The target was phosphoserine phosphatase from Jeotgalibacillus campisalis.

Target sequence: MIATEDYYVCILADGLGSGTYAHEASSAACDVVSMHHEEDVETLMNRCNDSLLKKRGAAVAIVKVDFTTKVVQYSCVGNVRFYFYSHDGTLTYPLPVTGYLSGRKQTFKTQEFLYGEGSSFLLHSDGLELTRVRPMLQPQHSLDYISSQLESIVRGTDDTTFVIGRLP

Starting minibinder sequence: HSKSVPKGFEIIAKVIFQKPGLTVTQTLKLTPEDPENSTLIFRSERITPKGKEIEEEKRKVPIEDAGEAYNKAVKKARKEFEKLAKEQ

A model of the two together, with the target as the first chain:
């Protein structure tokens, strides 16, 4: 994750396979964001893809929140899930692109969401199965409350990663 | 001069490493702070058949250092999970 006074960028990368090869792929994608976080999400996705050439692939999701334009950018390839709860009560959840990044030529879908104060998002790996996202992401719920609810539904047989954000 | 995130912005990031009988959790909470720093709360939790252990640290850091600090904490938690997993 990278945060500045102007924006926040988060990457979730899950390398294919296990052990050293999976870690190598995940690390390469995360390093791209660390070095180039000022760029837009489509550019970052392309750089992550390029970094995975000759490596095992990875599922990658990138979220960038721009505090100046009030826009959230999102792109994903793989089975990572993203939910955006707008301040007006609208829940949006983009369908992920199937597959993984591997350095091969690929198209990405980048989506943008205009947000207002109090909007929230959830990004998570496939260690969670959510059935009632809208009640969970209600604006009166603290992030600590949401985190505790997510922990209670973790499958318990694989690694799980999630990020919850409240937008200014 | 301020390096803090905007007022009202909050993040909780969590990684949970699991197998039957063993859970290692690493959490980062990022909240707005005074004009110079953001508050980072690091929480590590280990759940084994013998019990539950919790460590918590609050740090005020320049916002540009938050990502590296979190990555180090996650690496430490992964290594601890792998060590404990071998002992089972």
């Amino acid at each position: 994750m990278i945060a500045t006074e102007d924006y926040y960028v988060c990457i979730l990368a899950d390398g294919l396979g296990s052990g050293t090869y999976a870690h190598e792929a995940s690390s390469a994608a995360c390093d791209v964001v660390s070095m180039h976080h000022e760029e837009d999400v489509e550019t970052l996705m392309n750089r992550c893809n390029d970094s995975l050439l000759k490596k095992r692939g990875a599922a990658v999701a990138i979220v960038k929140v721009d505090f100046t334009t009030k826009v959230v950018q999102y792109s994903c390839v793989g089975n990572v899930r993203f939910y955006f709860y707008s301040h007006d009560g609208t829940l949006t959840y983009p369908l992920p692109v199937t597959g993984y990044l591997s350095g091969r030529k690929q198209t990405f879908k980048t989506q943008e969401f205009l947000y207002g104060e109090g909007s929230s998002f959830l990004l998570h790996s496939d260690g969670l199965e959510l059935t009632r996202v809208r009640p969970m992401l209600q604006p009166q719920h603290s992030l600590d409350y949401i985190s505790s609810q997510l922990e209670s539904i973790v499958r318990g047989t694989d690694d799980t990663t999630f990020v919850i954000g409240r937008l200014p | 001069h301020s390096k803090s995130v905007p007022k009202g912005f909050e993040i909780i990031a969590k990684v949970i490493f699991q197998k039957p009988g063993l859970t290692v959790t690493q959490t980062l909470k990022l909240t707005p702070e005074d004009p110079e720093n953001s508050t980072l709360i690091f929480r590590s939790e280990r759940i084994t058949p013998k019990g539950k252990e919790i460590e918590e640290e609050k740090r005020k850091v320049p916002i540009e250092d938050a990502g590296e600090a979190y990555n180090k904490a996650v690496k430490k938690a992964r290594k601890e999970f792998e060590k404990l997993a071998k002992e089972q």

All structures and binding effects described here came from computational prediction, and none was measured in a laboratory.

Step 1 combined the binder edits P6N, A13V and F17M, which were computed to be unfavorable. In the loop before the first strand, N6 kept proline's contact with target F67 but not with P168. On that strand, V13 reached target M1 and V163, while M17 drew back from target D159. Binder K14 also lost its hydrogen bond to target S147. No single edit could be blamed, and the starting sequence remained the working design.

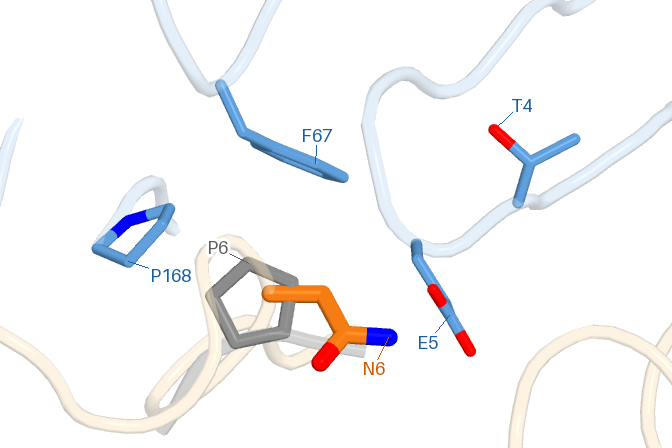
P6N beside target T4, E5, F67 and P168, with the old side chain gray, the new one orange and target residues blue. Only one of the repeated predictions is pictured each time, with dashes for its possible hydrogen bonds; the text counts only contacts that most of the models share.

Step 2 introduced F9P, K19I and G67S and scored below the working design. Binder F9 had lain against target Y8, F67, L167 and P168, and proline retained only F67. Losing a large aromatic ring and a backbone amide from the strand plausibly outweighed the new hydrogen bond between binder S67 and the backbone of target A3. Position 19 stayed off the interface.

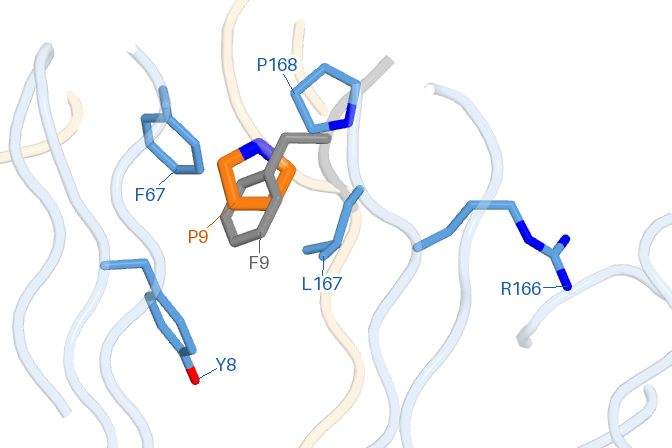
F9P with target Y8, F67, R166, L167 and P168.

With E55K and I63V, step 3 was expected to give a stronger binder, and it became the working design. Position 55, on the fourth strand, had no lasting target contact with either charge. On the helix, V63 met target A3 and T4 just as isoleucine had. The contacts did not explain the gain.

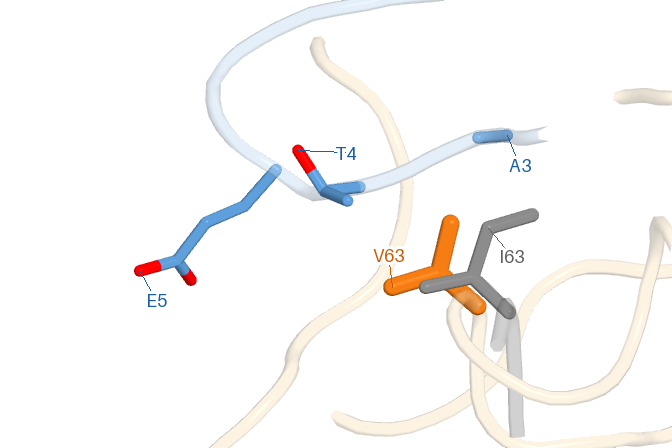
I63V with target A3, T4 and E5.

S44E, the only edit in step 4, was computed to be unfavorable and was dropped. Neither side chain at this third-strand position engaged the target, so any cost of the added charge was presumably indirect.

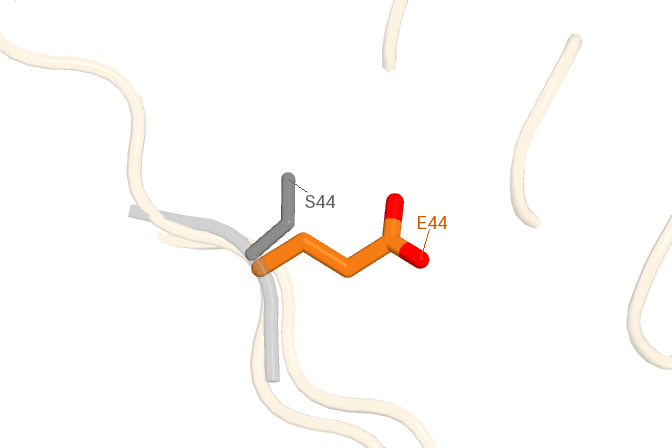
S44E, with no target residue close enough to be drawn.

Step 5 paired Q18I with G67L and scored far below the working design. Binder I18 stayed against target G156 and made a backbone hydrogen bond to D159, but lacked the side-chain amide with which glutamine had bonded to the G156 backbone. Binder L67 brought bulk against target A3, T4 and E5, while binder F9 lost target L167 and binder L28 lost target M1. Crowding by leucine may have shifted the binder, although the edits were not separated.

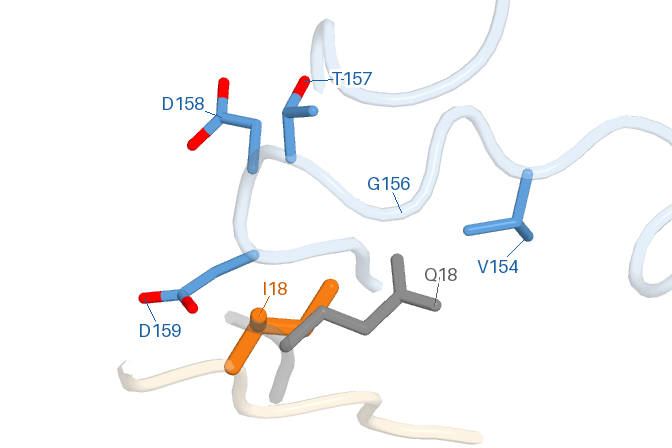
Q18I with target V154, G156, T157, D158 and D159.

The edits of step 6, P6N, P32V and V63L, were computed to be favorable and were carried forward. Binder N6 exchanged target P168 for E5 while keeping F67, L63 still met target A3 and T4, and V32 made no contact. Binder V5 gained target F67, and binder I16 gained target V154. Since P6N had also been part of the unfavorable step 1, its value remained uncertain.

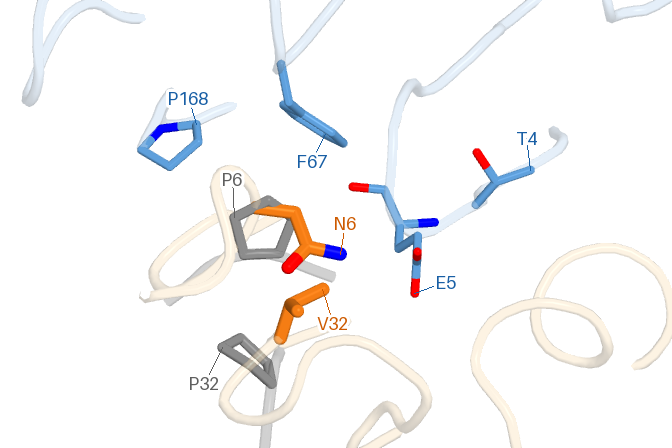
P6N and P32V, with target T4, E5, F67 and P168.

Step 7 made three edits on the first strand, E10H, K14H and V15G, and was expected to yield a much weaker binder. The backbone hydrogen bonds to target R166 and F162 survived, but the mostly uncharged H14 lost lysine's salt bridge to target E151. H10 added contact with target L143. Position 15 only grazed the target before and after, yet glycine there may have loosened the strand.

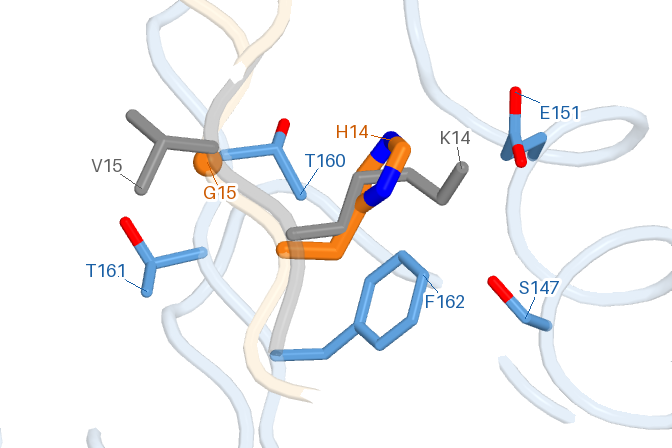
K14H and V15G with target S147, E151, T160, T161 and F162.

N6P, V32P and E80F together scored far below the working design in step 8. Binder P6 returned to target P168 and left E5, and the contacts that binder V5 and I16 had gained in step 6 disappeared. Positions 32 and 80 stayed clear of the target. The restored prolines may have constrained the backbone, but an effect of F80 on the helix could not be excluded.

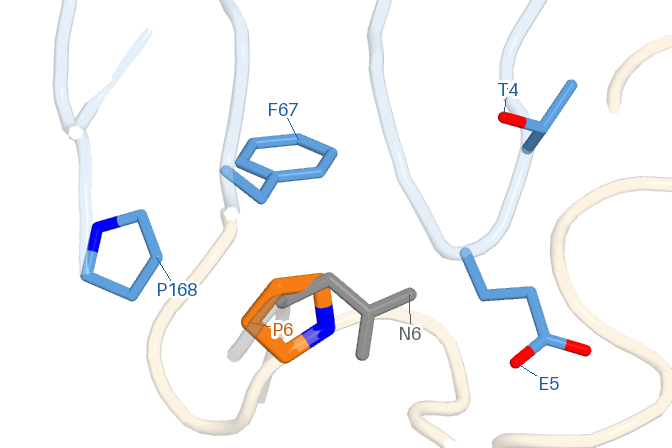
N6P with target T4, E5, F67 and P168.

In step 9, I12M alone was computed to be favorable and entered the working design. Binder M12 preserved the contacts with target L143, D144 and S147 and the backbone hydrogen bond with I164, and it now also rested against I164. A longer, flexible nonpolar side chain apparently filled this space between the target's helix and strand better than branched isoleucine.

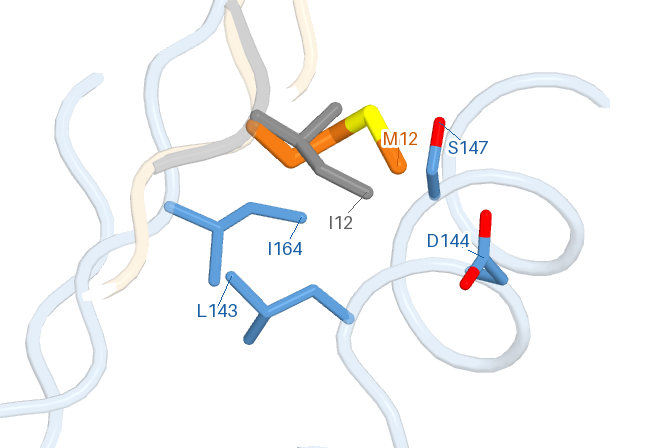
I12M with target L143, D144, S147 and I164.

Step 10 tested K14R, which scored about level with the working design and was not kept. Arginine maintained the salt bridge to target E151 and the pairing with F162, and added a hydrogen bond to S147. Either long, positively charged side chain seemed to suffice.

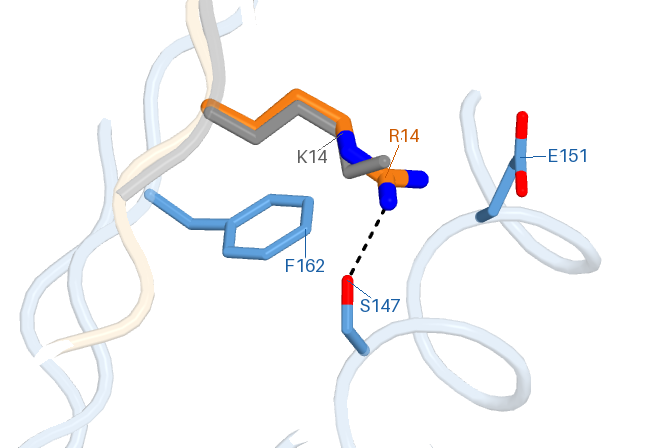
K14R with target S147, E151 and F162.

R78Q, in step 11, was computed to be roughly neutral, leaving the working design unchanged. On the binder helix, glutamine formed a hydrogen bond to target H23, where arginine had made no lasting contact. Binder Q18 also gained hydrogen bonds to the backbone of target R155 and D158. These peripheral polar contacts may have done little more than replace bonds to water.

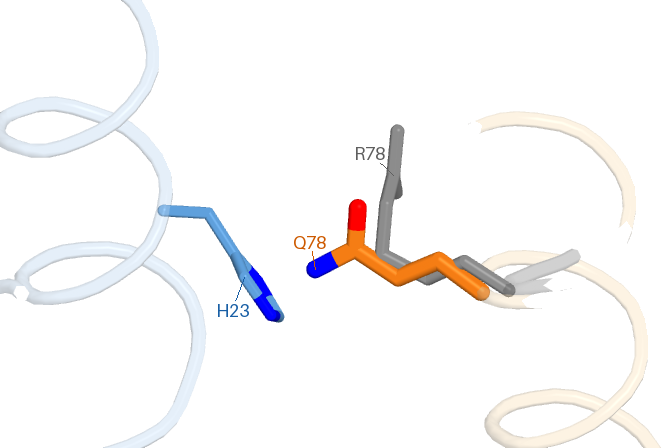
R78Q with target H23.

Step 12 combined N6P, M12I and L63V and was expected to produce a much weaker binder. All three positions lost contact: P6 left target E5 and F67, I12 no longer lay against target I164, and V63 only brushed target A3, T4 and E5. The loss at position 12 mirrored the gain in step 9.

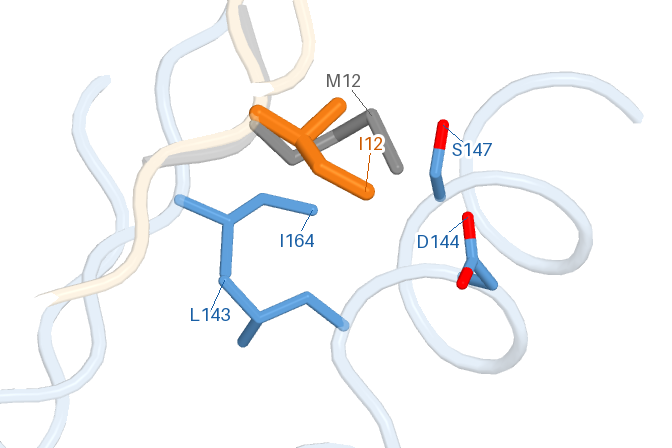
M12I with target L143, D144, S147 and I164.

For S38V with L63V, step 13 returned no appreciable change in predicted binding, and neither edit was retained. Position 38 lay away from the target, and binder V63 held the same contacts with target A3 and T4 as leucine. This small patch appeared to accept either aliphatic side chain.

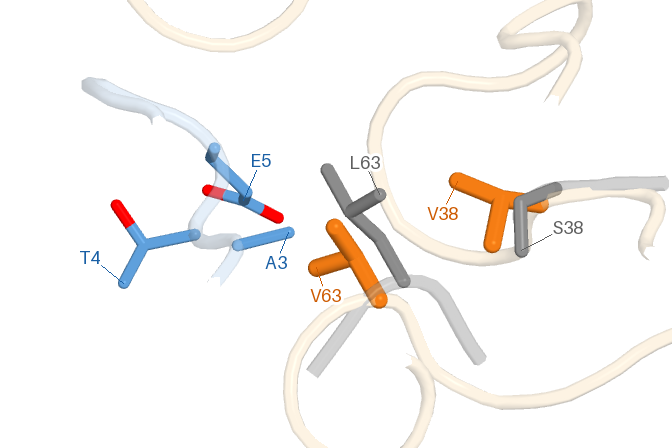
L63V and S38V, with target A3, T4 and E5.

Step 14, comprising N6P, M12I and S38V, scored below the working design. Binder P6 lost target E5, I12 lost its side-chain contact with target I164, and binder V5 slipped off target F67. A new salt bridge from binder K3 to target E5 did not compensate. Because S38V had been tolerated in step 13, the two reversions were the likelier cause.

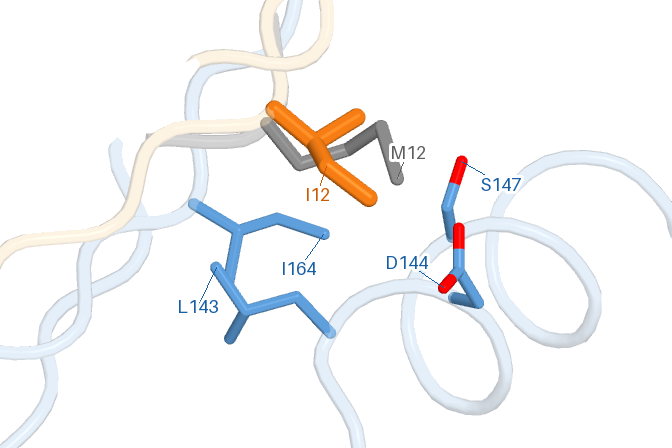
M12I with target L143, D144, S147 and I164.

The combination of F9L, A13E and Y70W in step 15 was computed to be about neutral and was set aside. Binder L9 kept target F67 and P168 but lost Y8 and L167, and W70 made only slight contact with target M1. Meanwhile, binder E13 reached target M1 and V163 and formed a hydrogen bond to Y8. Gains and losses may have cancelled.

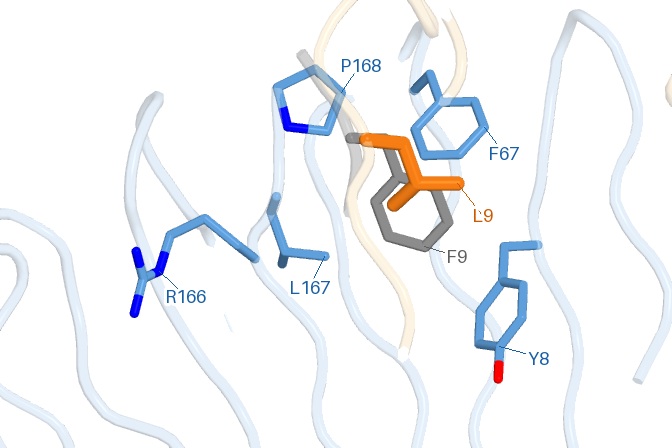
F9L with target Y8, F67, R166, L167 and P168.

Step 16 brought H1M and F17L and scored on a par with the working design, which stayed in place. The binder's first residue remained free of the target. L17 sat closer to target D159 than phenylalanine had, and binder R78 formed a salt bridge with that aspartate, but binder Q18 lost its backbone hydrogen bond to it. The rearrangement brought no net predicted benefit.

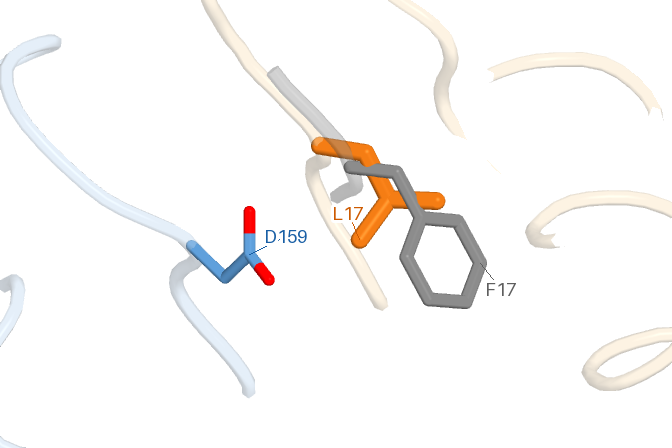
F17L with target D159.

In step 17, N6P with L63V was expected to give a weaker binder. Binder P6 traded target E5 for P168, and V63 loosened from target A3 and T4. As L63V had been tolerated in step 13, the comparison pointed to proline as the main cost. Asparagine may allow the loop a better fit in this background, though it had not been enough in step 1.

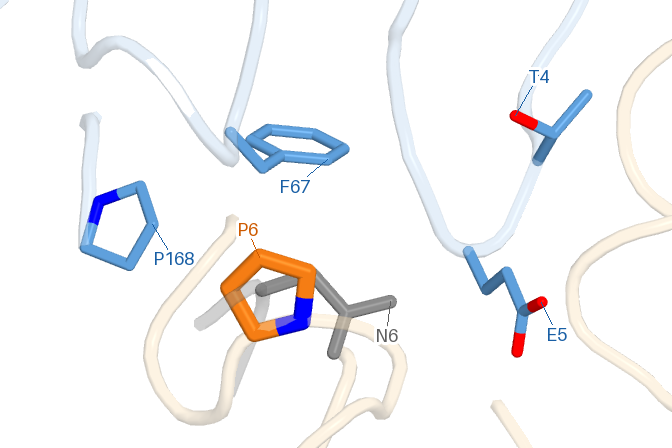
N6P with target T4, E5, F67 and P168.

Step 18 applied K14R, I16T and R78L, a set computed to be unfavorable. Binder R14 kept the salt bridge to target E151, and L78 met target H23. T16 retained its backbone hydrogen bond with target T160 but lost isoleucine's side-chain contacts with V154 and T160. With K14R neutral on its own, the smaller, more polar threonine was a plausible cause, although R78L was not tested separately.

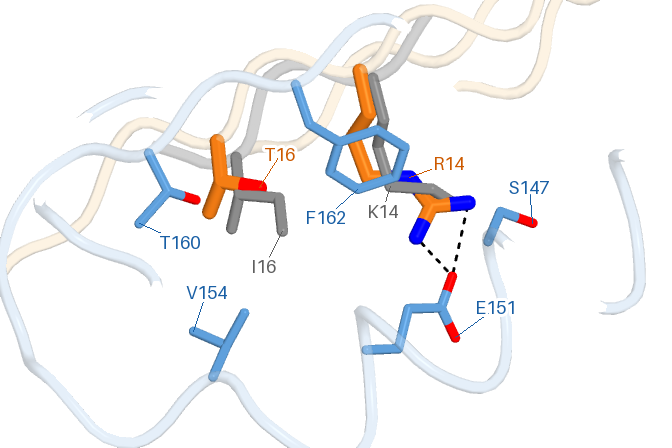
K14R and I16T with target S147, E151, V154, T160 and F162.

The best design overall was the working design from step 9, which differed from the start by P6N, I12M, P32V, E55K and I63L. It scored far above the starting sequence, and its interface was predicted with confidence.

Final sequence: HSKSVNKGFEIMAKVIFQKPGLTVTQTLKLTVEDPENSTLIFRSERITPKGKEIKEEKRKVPLEDAGEAYNKAVKKARKEFEKLAKEQ

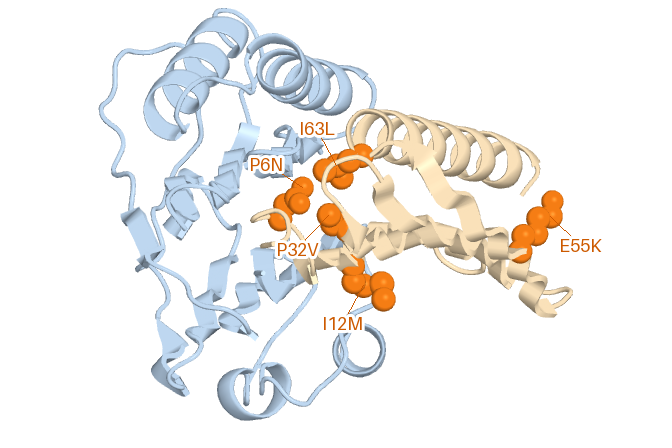
The final complex, with the target pale blue, the binder pale orange and side chains that differ from the start as orange spheres.

For this target, the predictions favored a binder strand paired with the target strand through backbone hydrogen bonds from positions 10, 12, 14 and 16 to target R166, I164, F162 and T160. The clearest side-chain preference was for methionine over isoleucine at position 12, between target L143 and I164. The better-scoring designs also had a sizeable hydrophobic residue at 9 near target F67 and P168, lysine or arginine at 14 opposite target E151, and a nonpolar residue at 16 against target V154. Binder I11, against target Y8, F121 and V163, and K29, paired with target D144, were never varied.

Around the strand, the predictions leaned toward asparagine at 6, glutamine at 18, leucine or valine at 63 and glycine at 67. Extra polar contacts at the margins brought no clear benefit. They disfavored glutamate at 44 and, on evidence from combined edits only, proline at 9 or restored at 6, histidine at 14, glycine at 15 and threonine at 16.